Workshop handout: fitting a nanobody to a basic, proline-edged patch on an HxlR-type domain

How does a small binder hold a surface that is rich in positive charge but broken up by greasy and polar spots? The target is the HTH hxlR-type domain-containing protein from Rhodocyclales, a member of a family of DNA-binding transcriptional regulators. The binder is a nanobody, a single antibody domain that reaches its target mostly through three loops, CDR1, CDR2 and CDR3. Complexes and binding effects in this handout are all computed from structure predictions; none has been measured.

Target sequence: MPLRPKPATQPPLPHDCPLEDVLSLLAGAWTVQILWFLRAGPRRFGDLRRDLARVSTKVLTNRLRVMQAHGLLVRQVLPSNPPQVEYSLTALSRELEPVLNSMEAVARRLKQHRPPRQEG
Starting binder sequence: QVQLVESGGRLVQTGGSLRLSCAASGDTSGLAVMGWFRQAPGKEREFVAAIIWSTGKTYYADSVAGRFTISRDNAKNTVALQMNSLKPEDTAIYYCAADYDEDSLEDLEYWGQGTQVTVSS

Computed backbone of the complex, before any changes:
């Protein structure tokens, strides 16, 4: 009796695929850049604004809230006066670092391909 | 863009009182925090007071706690700073500041021009 109509190595259907969900999240504005800067440790909100070419606070706030809601960031209020807020990577989001490094390495190799020649 | 205009700075006697006001105009929808900072001659700018717009929660520097009160008027997009029991050490230029997120208290994006408060002996 046939036991399997499809090979076990086939990828899952694209709908409801966890990878697709992660890629959509990573494609969000500033997401990869925020992850990149936070690799070195916690950063205050103002530090991230400066890191991101002084992105508006409204844009940065919305992005950080989405990332926090998806478990990529930890928001911590420091005991200072006025209060200071730090953001840091979760353990789960730190596991994305080798993935992003591999993606960057491949991206650099793709950019090293010569562009099509232009006839002038 | 948000514009902030301070008013109320003047010369007062030690022990006196003064009320500063700050009006916000322009793109005020979504402002989350407003506050006051001050800078005395030869010193770095320091935090004085802030209020979270949505909750009304207030914060004060230790040097002014119990003497200064920050308050808001939601209908007019204004914040006021009531300063009582003034001391010569309170002499400074007072700046109003605001931002769209309370997480930015250390580095507010919008600033007023400042108003001079002088407390004489």
């Amino acid at each position: 009796m046939p036991l399997r109509p499809k090979p076990a190595t086939q990828p899952p259907l694209p709908h409801d695929c966890p990878l697709e969900d992660v890629l959509s999240l990573l494609a969000g504005a500033w997401t990869v850049q925020i992850l990149w800067f936070l690799r070195a440790g916690p950063r205050r909100f103002g530090d991230l604004r400066r890191d991101l070419a002084r992105v508006s606070t409204k844009v940065l706030t919305n992005r950080l809230r989405v990332m926090q809601a998806h478990g990529l960031l930890v928001r911590q209020v420091l005991p200072s006066n006025p209060p200071q807020v730090e953001y840091s990577l979760t353990a789960l989001s730190r596991e994305l670092e080798p993935v992003l490094n591999s993606m960057e390495a491949v991206a650099r190799r793709l950019k090293q391909h010569r562009p099509p020649r232009q006839e002038g | 863009q948000v514009q902030l205009v301070e008013s109320g700075g003047r010369l007062v006697q030690t022990g006196g009182s003064l009320r500063l006001s700050c009006a916000a105009s322009g793109d005020t929808s979504g402002l989350a925090v407003m506050g006051w900072f001050r800078q005395a001659p030869g010193k770095e700018r320091e935090f004085v007071a802030a209020i979270i717009w949505s909750t009304g929660k207030t914060y004060y520097a230790d040097s002014v706690a119990g003497r200064f009160t920050i308050s808001r008027d939601n209908a007019k997009n204004t914040v006021a700073l009531q300063m009582n029991s003034l001391k010569p050490e309170d002499t400074a230029i007072y700046y109003c500041a605001a931002d769209y997120d309370e997480d930015s208290l250390e580095d507010l994006e919008y600033w007023g021009q400042g108003t001079q408060v002088t407390v004489s002996s």

Numbers run sequentially along each chain as shown. The target site gathers Arg44, Arg49, Arg50, Lys58, Arg65 and Arg75 around Phe45, Thr57 and Thr61, with Pro82 and Pro83 on a nearby loop and Val85 and Tyr87 on a strand. A binder must answer the charge without neglecting the rest. The starting design has no reliably modelled placement on this site, so its contacts cannot be read. Each trial changes the working design, meaning the best version so far, and is compared with it.

1. Problem: Residue 32 of the binder sits in CDR1. Would Ala32→Glu leave the binder binding the target any differently from the working design?
Solution: Yes, more strongly, by prediction, and the replacement is carried forward. The contacts do not explain why: Glu32 has no lasting contact with the target in the model, and the earlier placement of Ala32 is uncertain. One possible inference is that an added negative charge suits a strongly basic surface even at a distance.

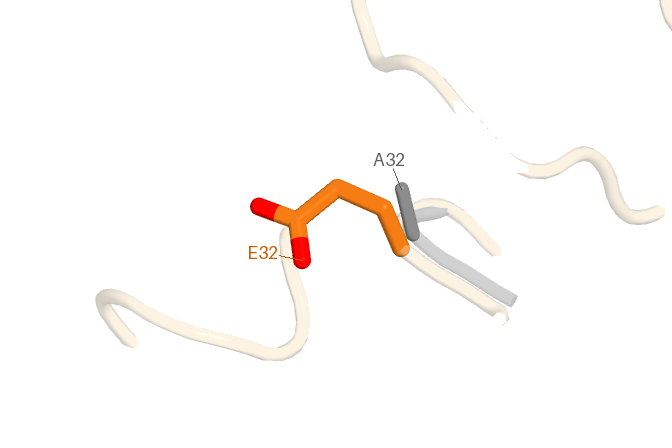
Close-up of Ala32→Glu, with the old side chain in gray and the new one in orange; no target residue, which would be blue, is close enough to be drawn. In every panel, a dashed line is a polar contact in that particular model; a bond that most other predictions lack is treated as absent in the text.

2. Problem: Residue 100 is in CDR3, the longest loop. Would the binder bind better or worse after Tyr100→Asp?
Solution: Worse, the prediction says, so the working design keeps Tyr100. There, the tyrosine lies against the target's Lys58. With Asp100 the complex is no longer placed reliably, so no replacement contact can be read. Aspartate could in principle pair with a lysine, but it lacks an aromatic ring, and that loss probably matters more here.

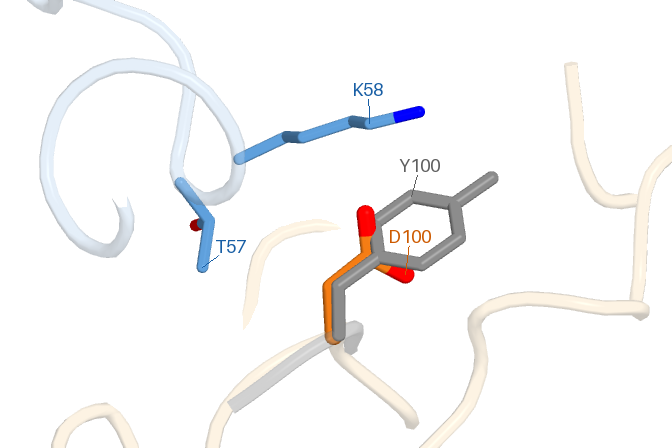
Close-up of Tyr100→Asp, with target residues Thr57 and Lys58.

3. Problem: Two CDR3 leucines change together. Does Leu105→Val/Leu108→Asp leave the binding affinity of the binder intact?
Solution: No, the predicted affinity drops sharply, and both leucines stay. In the working design Leu105 rests on the target's Pro83, while Leu108 makes only slight contact with Arg49. The double variant has no dependable placement. Less greasy surface in the loop may be the cause, but the two replacements came together and the blame cannot be divided.

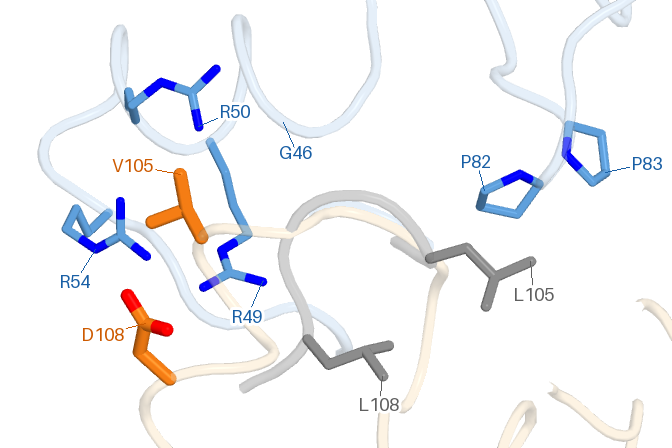
Close-up of Leu105→Val/Leu108→Asp, the variant laid onto the earlier design's pose, with target residues Gly46, Arg49, Arg50, Arg54, Pro82 and Pro83.

4. Problem: Position 100 of CDR3 comes up again, this time with a smaller ring. Briefly: Tyr100→His and binding?
Solution: The replacement improves it, according to the model, and His100 joins the working design. The new side chain touches Lys58 more lightly than tyrosine did. Elsewhere in CDR3, Ser104 now meets Thr57, Asp107 lies along Arg49, and Glu109 hydrogen-bonds to the backbone of Thr57. In exchange, Asp101 loses a hydrogen bond to Thr61, Asp103 leaves Phe45, and Asp107 gives up a salt bridge with Arg50. This mixed tally does not settle the reason; perhaps a smaller side chain that is still aromatic lets the loop settle differently.

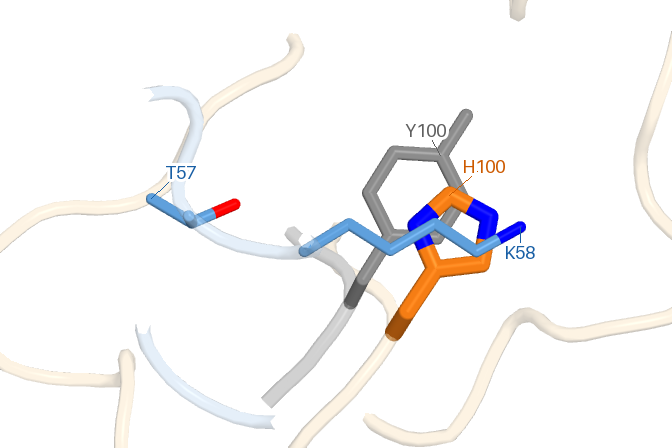
Close-up of Tyr100→His, with target residues Thr57 and Lys58.

5. Problem: One replacement falls in CDR2 and the other in CDR3. State how the Tyr59→Thr/Leu108→Tyr substitution alters the interaction between the binder and the target.
Solution: The interaction is greatly diminished in the prediction, and neither replacement is kept. Tyr59 lies on the target's Pro83 beforehand, and Leu108 only grazes Arg49. Afterwards the complex cannot be placed with confidence. Losing the broad aromatic face at 59 is a likely contributor, though the pairing leaves the share of each replacement open.

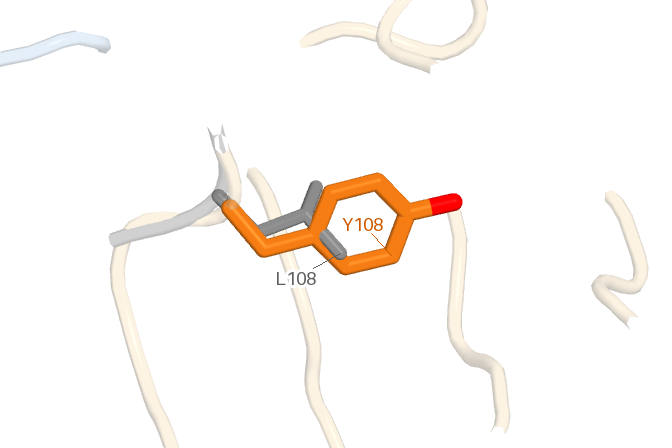
Close-up of Leu108→Tyr, the variant laid onto the earlier design's pose; no target residue is close enough to be drawn.

6. Problem: Two CDR3 acids become large aromatics. Would Asp101→Trp/Glu106→Trp leave the binder binding the target any differently from the working design?
Solution: Yes, more weakly, by prediction, and both acids stay. Asp101 starts out touching Thr61 and paired with Arg65; Trp101 covers Phe45, Thr61 and Arg65. Glu106 starts out paired with Arg44, beside Gly46 and Gln84, but also near the like-charged Asp47. Trp106 instead lies on Pro82 and Gln84 and hydrogen-bonds to the backbone of Pro82. Asp99 gains a salt bridge with Arg49, yet Asp103 loses one with Arg65. Ample new contact seems not to repay the loss of two negative charges, although the pair cannot be separated.

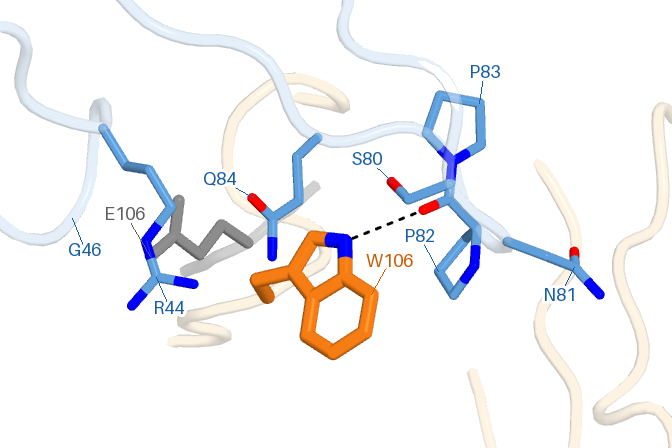
Close-up of Glu106→Trp, with target residues Arg44, Gly46, Ser80, Asn81, Pro82, Pro83 and Gln84.

7. Problem: The same two CDR3 positions now receive modest changes. Would the binder bind better or worse after Asp101→Asn/Glu106→Asp?
Solution: Better, the model predicts, and both replacements enter the working design. Asn101 gives up the salt bridge with Arg65 but touches Phe45 and hydrogen-bonds to Thr61. Asp106, one carbon shorter than glutamate, keeps the salt bridge with Arg44 and is no longer listed close to Asp47. Asp99 now pairs with Arg49 and Asp107 with Arg50, while Asp103 loses its pairing with Arg65. Keeping an acid opposite Arg44 plausibly helps, but neither replacement can take the credit alone.

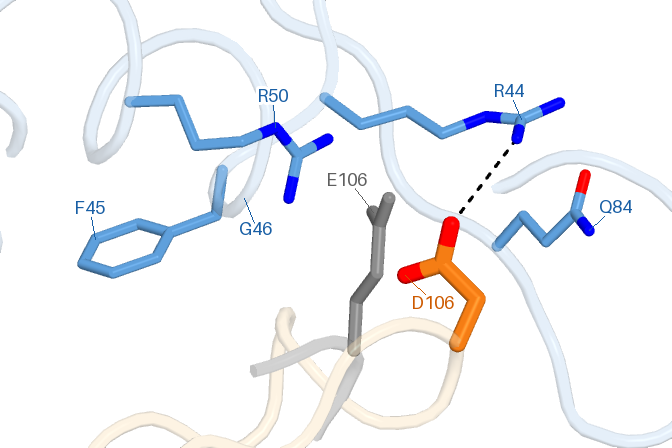
Close-up of Glu106→Asp, with target residues Arg44, Phe45, Gly46, Arg50 and Gln84.

8. Problem: Residue 107, also in CDR3, has its charge reversed. Does Asp107→Arg leave the binding affinity of the binder intact?
Solution: No, the predicted affinity drops, and Asp107 stays. The aspartate forms a salt bridge with Arg50, and its backbone hydrogen-bonds to Arg49. Arg107 finds a partner in the target's Asp47 but sits close to Arg50. Repulsion between like charges is the probable cost.

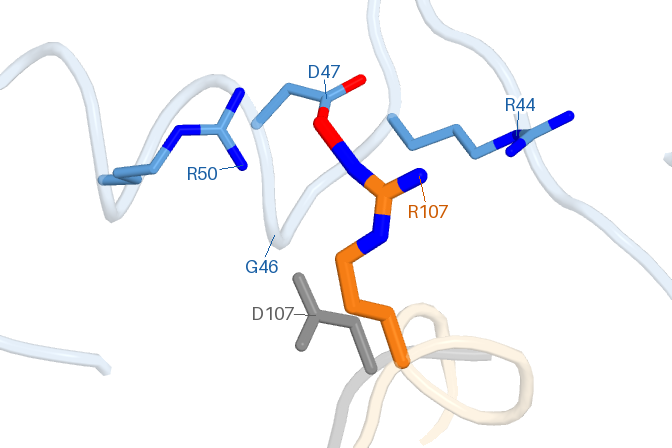
Close-up of Asp107→Arg, with target residues Arg44, Gly46, Asp47 and Arg50.

9. Problem: One small polar side chain replaces another at CDR3 position 101. Briefly: Asn101→Thr and binding?
Solution: The replacement impairs it, in the prediction, and Asn101 stays. Thr101 still touches Phe45 but loses the hydrogen bond to Thr61. Nearby, Asp99 exchanges its salt bridge with Arg49 for contact and a hydrogen bond with Thr57, and Asp106 leaves Gln84, while Tyr59 gains contact with Pro82. The lost hydrogen bond at 101 is a reasonable, though partial, explanation.

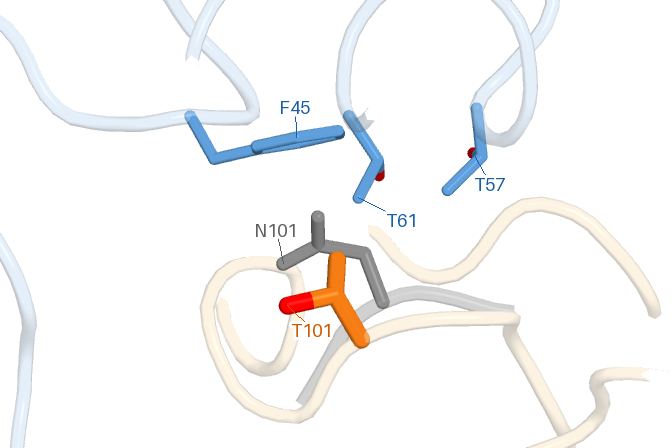
Close-up of Asn101→Thr, with target residues Phe45, Thr57 and Thr61.

10. Problem: Residue 103 lies in the middle of CDR3. State how the Asp103→Leu substitution alters the interaction between the binder and the target.
Solution: The interaction is greatly diminished, as modelled, and Asp103 stays. The aspartate does three things at once: it pairs with Arg75, hydrogen-bonds to Tyr87 and lies against Val85. Leu103 keeps only the contact with Val85. Asp99 also swaps its salt bridge with Arg49 for contacts with Thr57. A greasy side chain cannot answer the arginine's charge, which probably accounts for much of the loss.

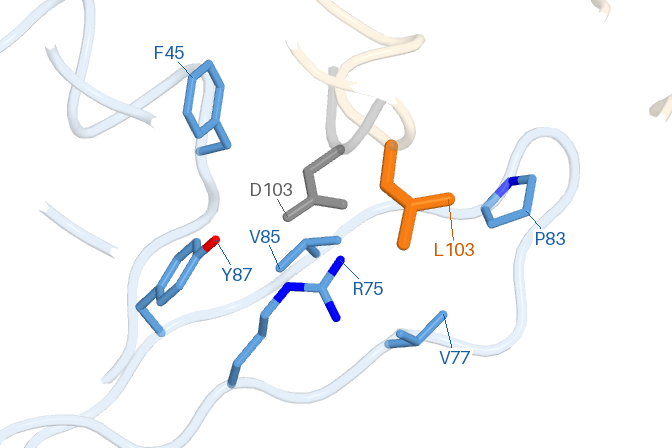
Close-up of Asp103→Leu, with target residues Phe45, Arg75, Val77, Pro83, Val85 and Tyr87.

11. Problem: Residue 99 stands near the start of CDR3. Would Asp99→Tyr leave the binder binding the target any differently from the working design?
Solution: Yes, far more weakly, by prediction, so Asp99 stays. It forms a salt bridge with Arg49, and the tyrosine variant has no trustworthy placement to show what takes over. Tyrosine carries no negative charge with which to hold the arginine, a likely reason for the loss.

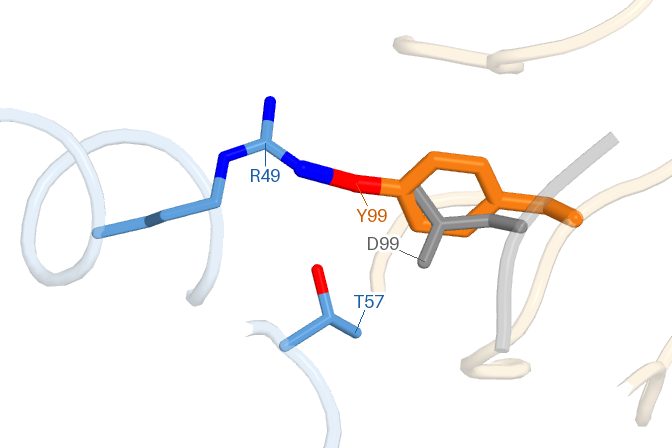
Close-up of Asp99→Tyr, with target residues Arg49 and Thr57.

12. Problem: Position 103 of CDR3 now receives a small, polar, uncharged side chain. Would the binder bind better or worse after Asp103→Ser?
Solution: Much worse, the prediction indicates, and Asp103 stays. Ser103 still hydrogen-bonds to Arg75 and touches Val85, but the salt bridge and the hydrogen bond to Tyr87 are gone. Polarity without charge appears to be a poor substitute here.

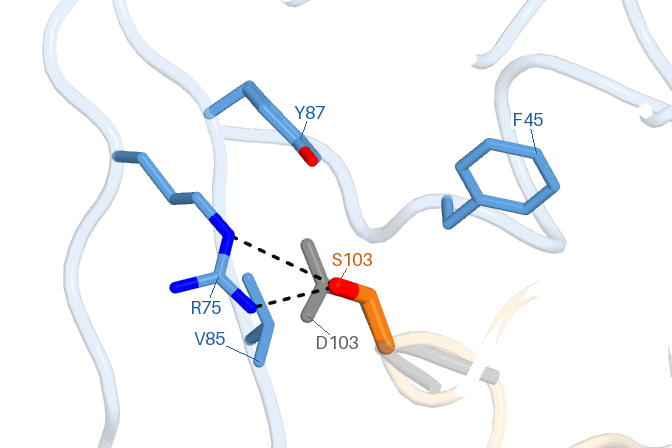
Close-up of Asp103→Ser, with target residues Phe45, Arg75, Val85 and Tyr87.

13. Problem: A bulky aromatic side chain is tried at the same CDR3 position. Does Asp103→Trp leave the binding affinity of the binder intact?
Solution: No, the predicted affinity drops steeply, and Asp103 stays. The variant cannot be placed reliably, so its contacts are unknown. What it gives up is clear: the aspartate's links to Arg75, Val85 and Tyr87. Tryptophan is both uncharged and much larger, and either property could be at fault.

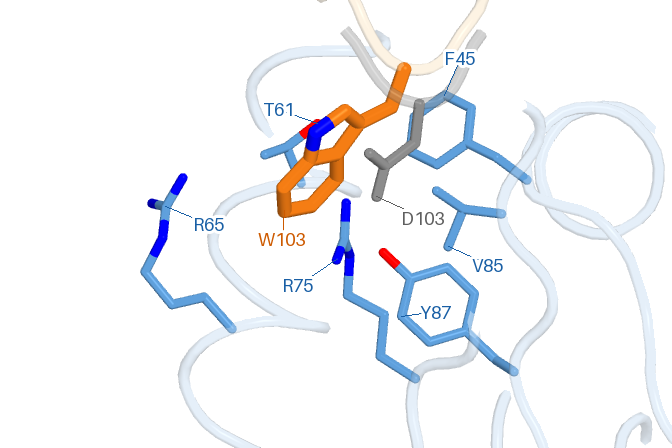
Close-up of Asp103→Trp, with target residues Phe45, Thr61, Arg65, Arg75, Val85 and Tyr87.

14. Problem: CDR2 position 59 is stripped of its side chain. Briefly: Tyr59→Gly and binding?
Solution: The replacement severely impairs it, in the model, and Tyr59 stays. The tyrosine lies on Pro83, whereas Gly59 has only a faint contact with Asn81. Glu32 gains a salt bridge with Arg65, and Asp99 gains contacts with Thr57, but His100 leaves Thr57, Leu105 leaves Pro82 and Asp106 leaves Gln84. Loss of the aromatic surface over the proline is the likeliest cause.

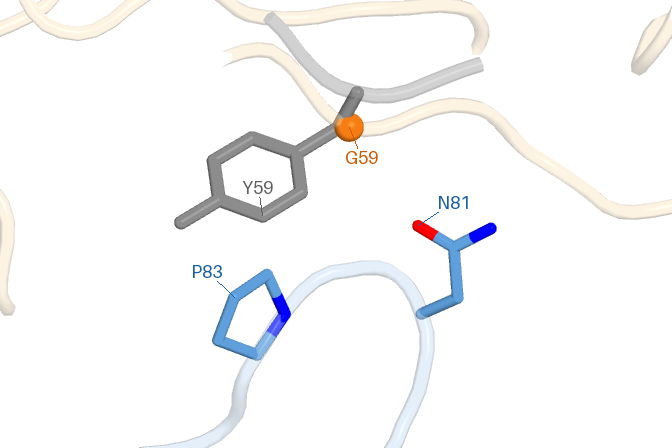
Close-up of Tyr59→Gly, with target residues Asn81 and Pro83.

15. Problem: Residue 104, in CDR3, loses its hydroxyl group. State how the Ser104→Ala substitution alters the interaction between the binder and the target.
Solution: The interaction is enhanced, by prediction, and Ala104 joins the working design. The serine has only light contact with Phe45 and Arg49, while the alanine settles against Phe45. In CDR1, Glu32 also forms a salt bridge with Arg65. A small nonpolar side chain plausibly suits the phenylalanine better than a polar one.

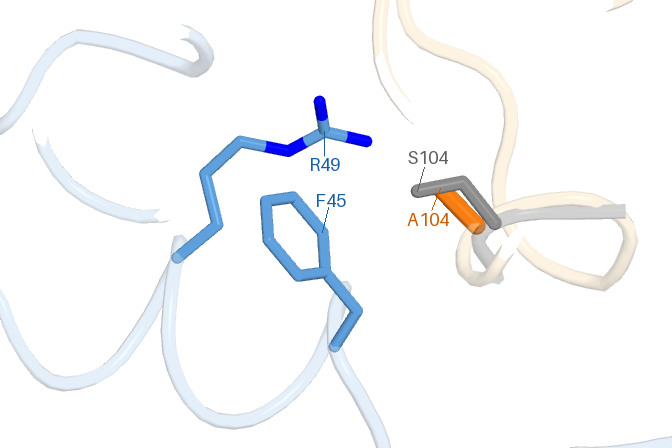
Close-up of Ser104→Ala, with target residues Phe45 and Arg49.

16. Problem: The acid at CDR3 position 103 is lengthened by one carbon. Would Asp103→Glu leave the binder binding the target any differently from the working design?
Solution: Yes, more weakly, the model predicts, and Asp103 stays. The contacts at 103 do not explain this, since Glu103 keeps the salt bridge with Arg75, the hydrogen bond to Tyr87 and the contacts with Val85 and Tyr87. The losses are in CDR1: Asp27 and the backbone of Ser29 both let go of Lys58, and Glu32 lets go of Arg65. Perhaps the longer side chain shifts the binder slightly.

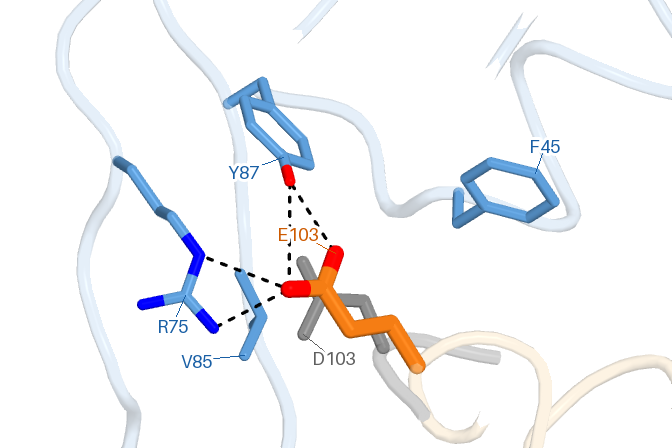
Close-up of Asp103→Glu, with target residues Phe45, Arg75, Val85 and Tyr87.

17. Problem: CDR3 position 99 is tested with a greasy side chain. Would the binder bind better or worse after Asp99→Leu?
Solution: Much worse, on the computed evidence, and Asp99 stays. Its salt bridge with Arg49 disappears, and Leu99 finds no lasting contact of its own. The backbone of Asp107 also loses its hydrogen bond to Arg49, while Asn101 gains contact with Thr61 and Asp106 with Arg44. An uncharged side chain facing an arginine is the simplest explanation.

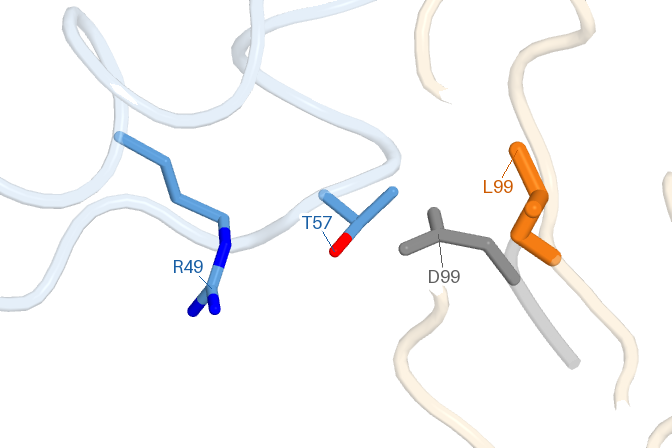
Close-up of Asp99→Leu, with target residues Arg49 and Thr57.

The best design overall is the one reached with Ser104→Ala. It differs from the start by Ala32→Glu, Tyr100→His, Asp101→Asn, Ser104→Ala and Glu106→Asp, and it is predicted to bind far better than the start, with a confidently modelled interface.

Final binder sequence: QVQLVESGGRLVQTGGSLRLSCAASGDTSGLEVMGWFRQAPGKEREFVAAIIWSTGKTYYADSVAGRFTISRDNAKNTVALQMNSLKPEDTAIYYCAADHNEDALDDLEYWGQGTQVTVSS

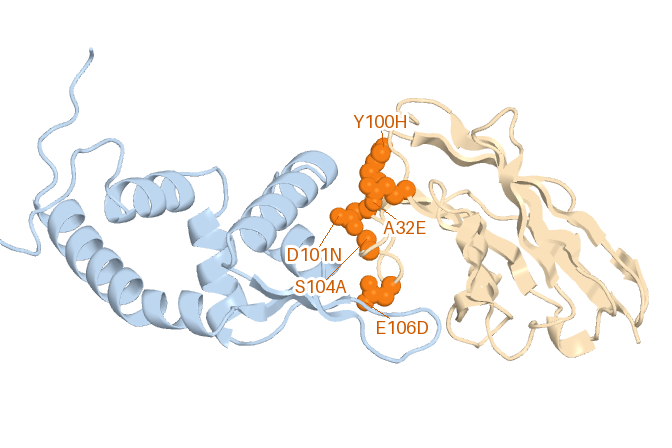
The whole final complex, with the target in pale blue, the binder in pale orange and the side chains that differ from the start as orange spheres.

What does this target want from a binder? Above all, the predictions favor well-placed acids in CDR3. Position 103 is the most demanding: aspartate serves Arg75, Val85 and Tyr87 together, leucine, serine and tryptophan are all predicted to be far worse, and even glutamate falls short. Position 99 needs its negative charge for Arg49, since neither tyrosine nor leucine replaces it. Position 107 favors aspartate, facing Arg50, over arginine. At 106 an acid facing Arg44 looks useful, with aspartate in the better design, but every replacement there came with one at 101.

The predictions also favor variety between the acids. Position 101 suits asparagine, which reaches Phe45 and Thr61, better than threonine. Position 104 suits a small nonpolar side chain against Phe45. Position 100 favors histidine over tyrosine, and tyrosine over aspartate, so extra negative charge is not welcome everywhere. On the proline side, Tyr59 is worth keeping for its aromatic surface, and Leu105 probably for its greasy one, though Leu105 was only tested alongside Leu108. In CDR1, Glu32 is favored, and in the final model it pairs with Arg65.

What to avoid, then, is placing positive charge beside the arginines, trading the acids at 99 or 103 for greasy or aromatic bulk, and stripping the aromatic ring from position 59.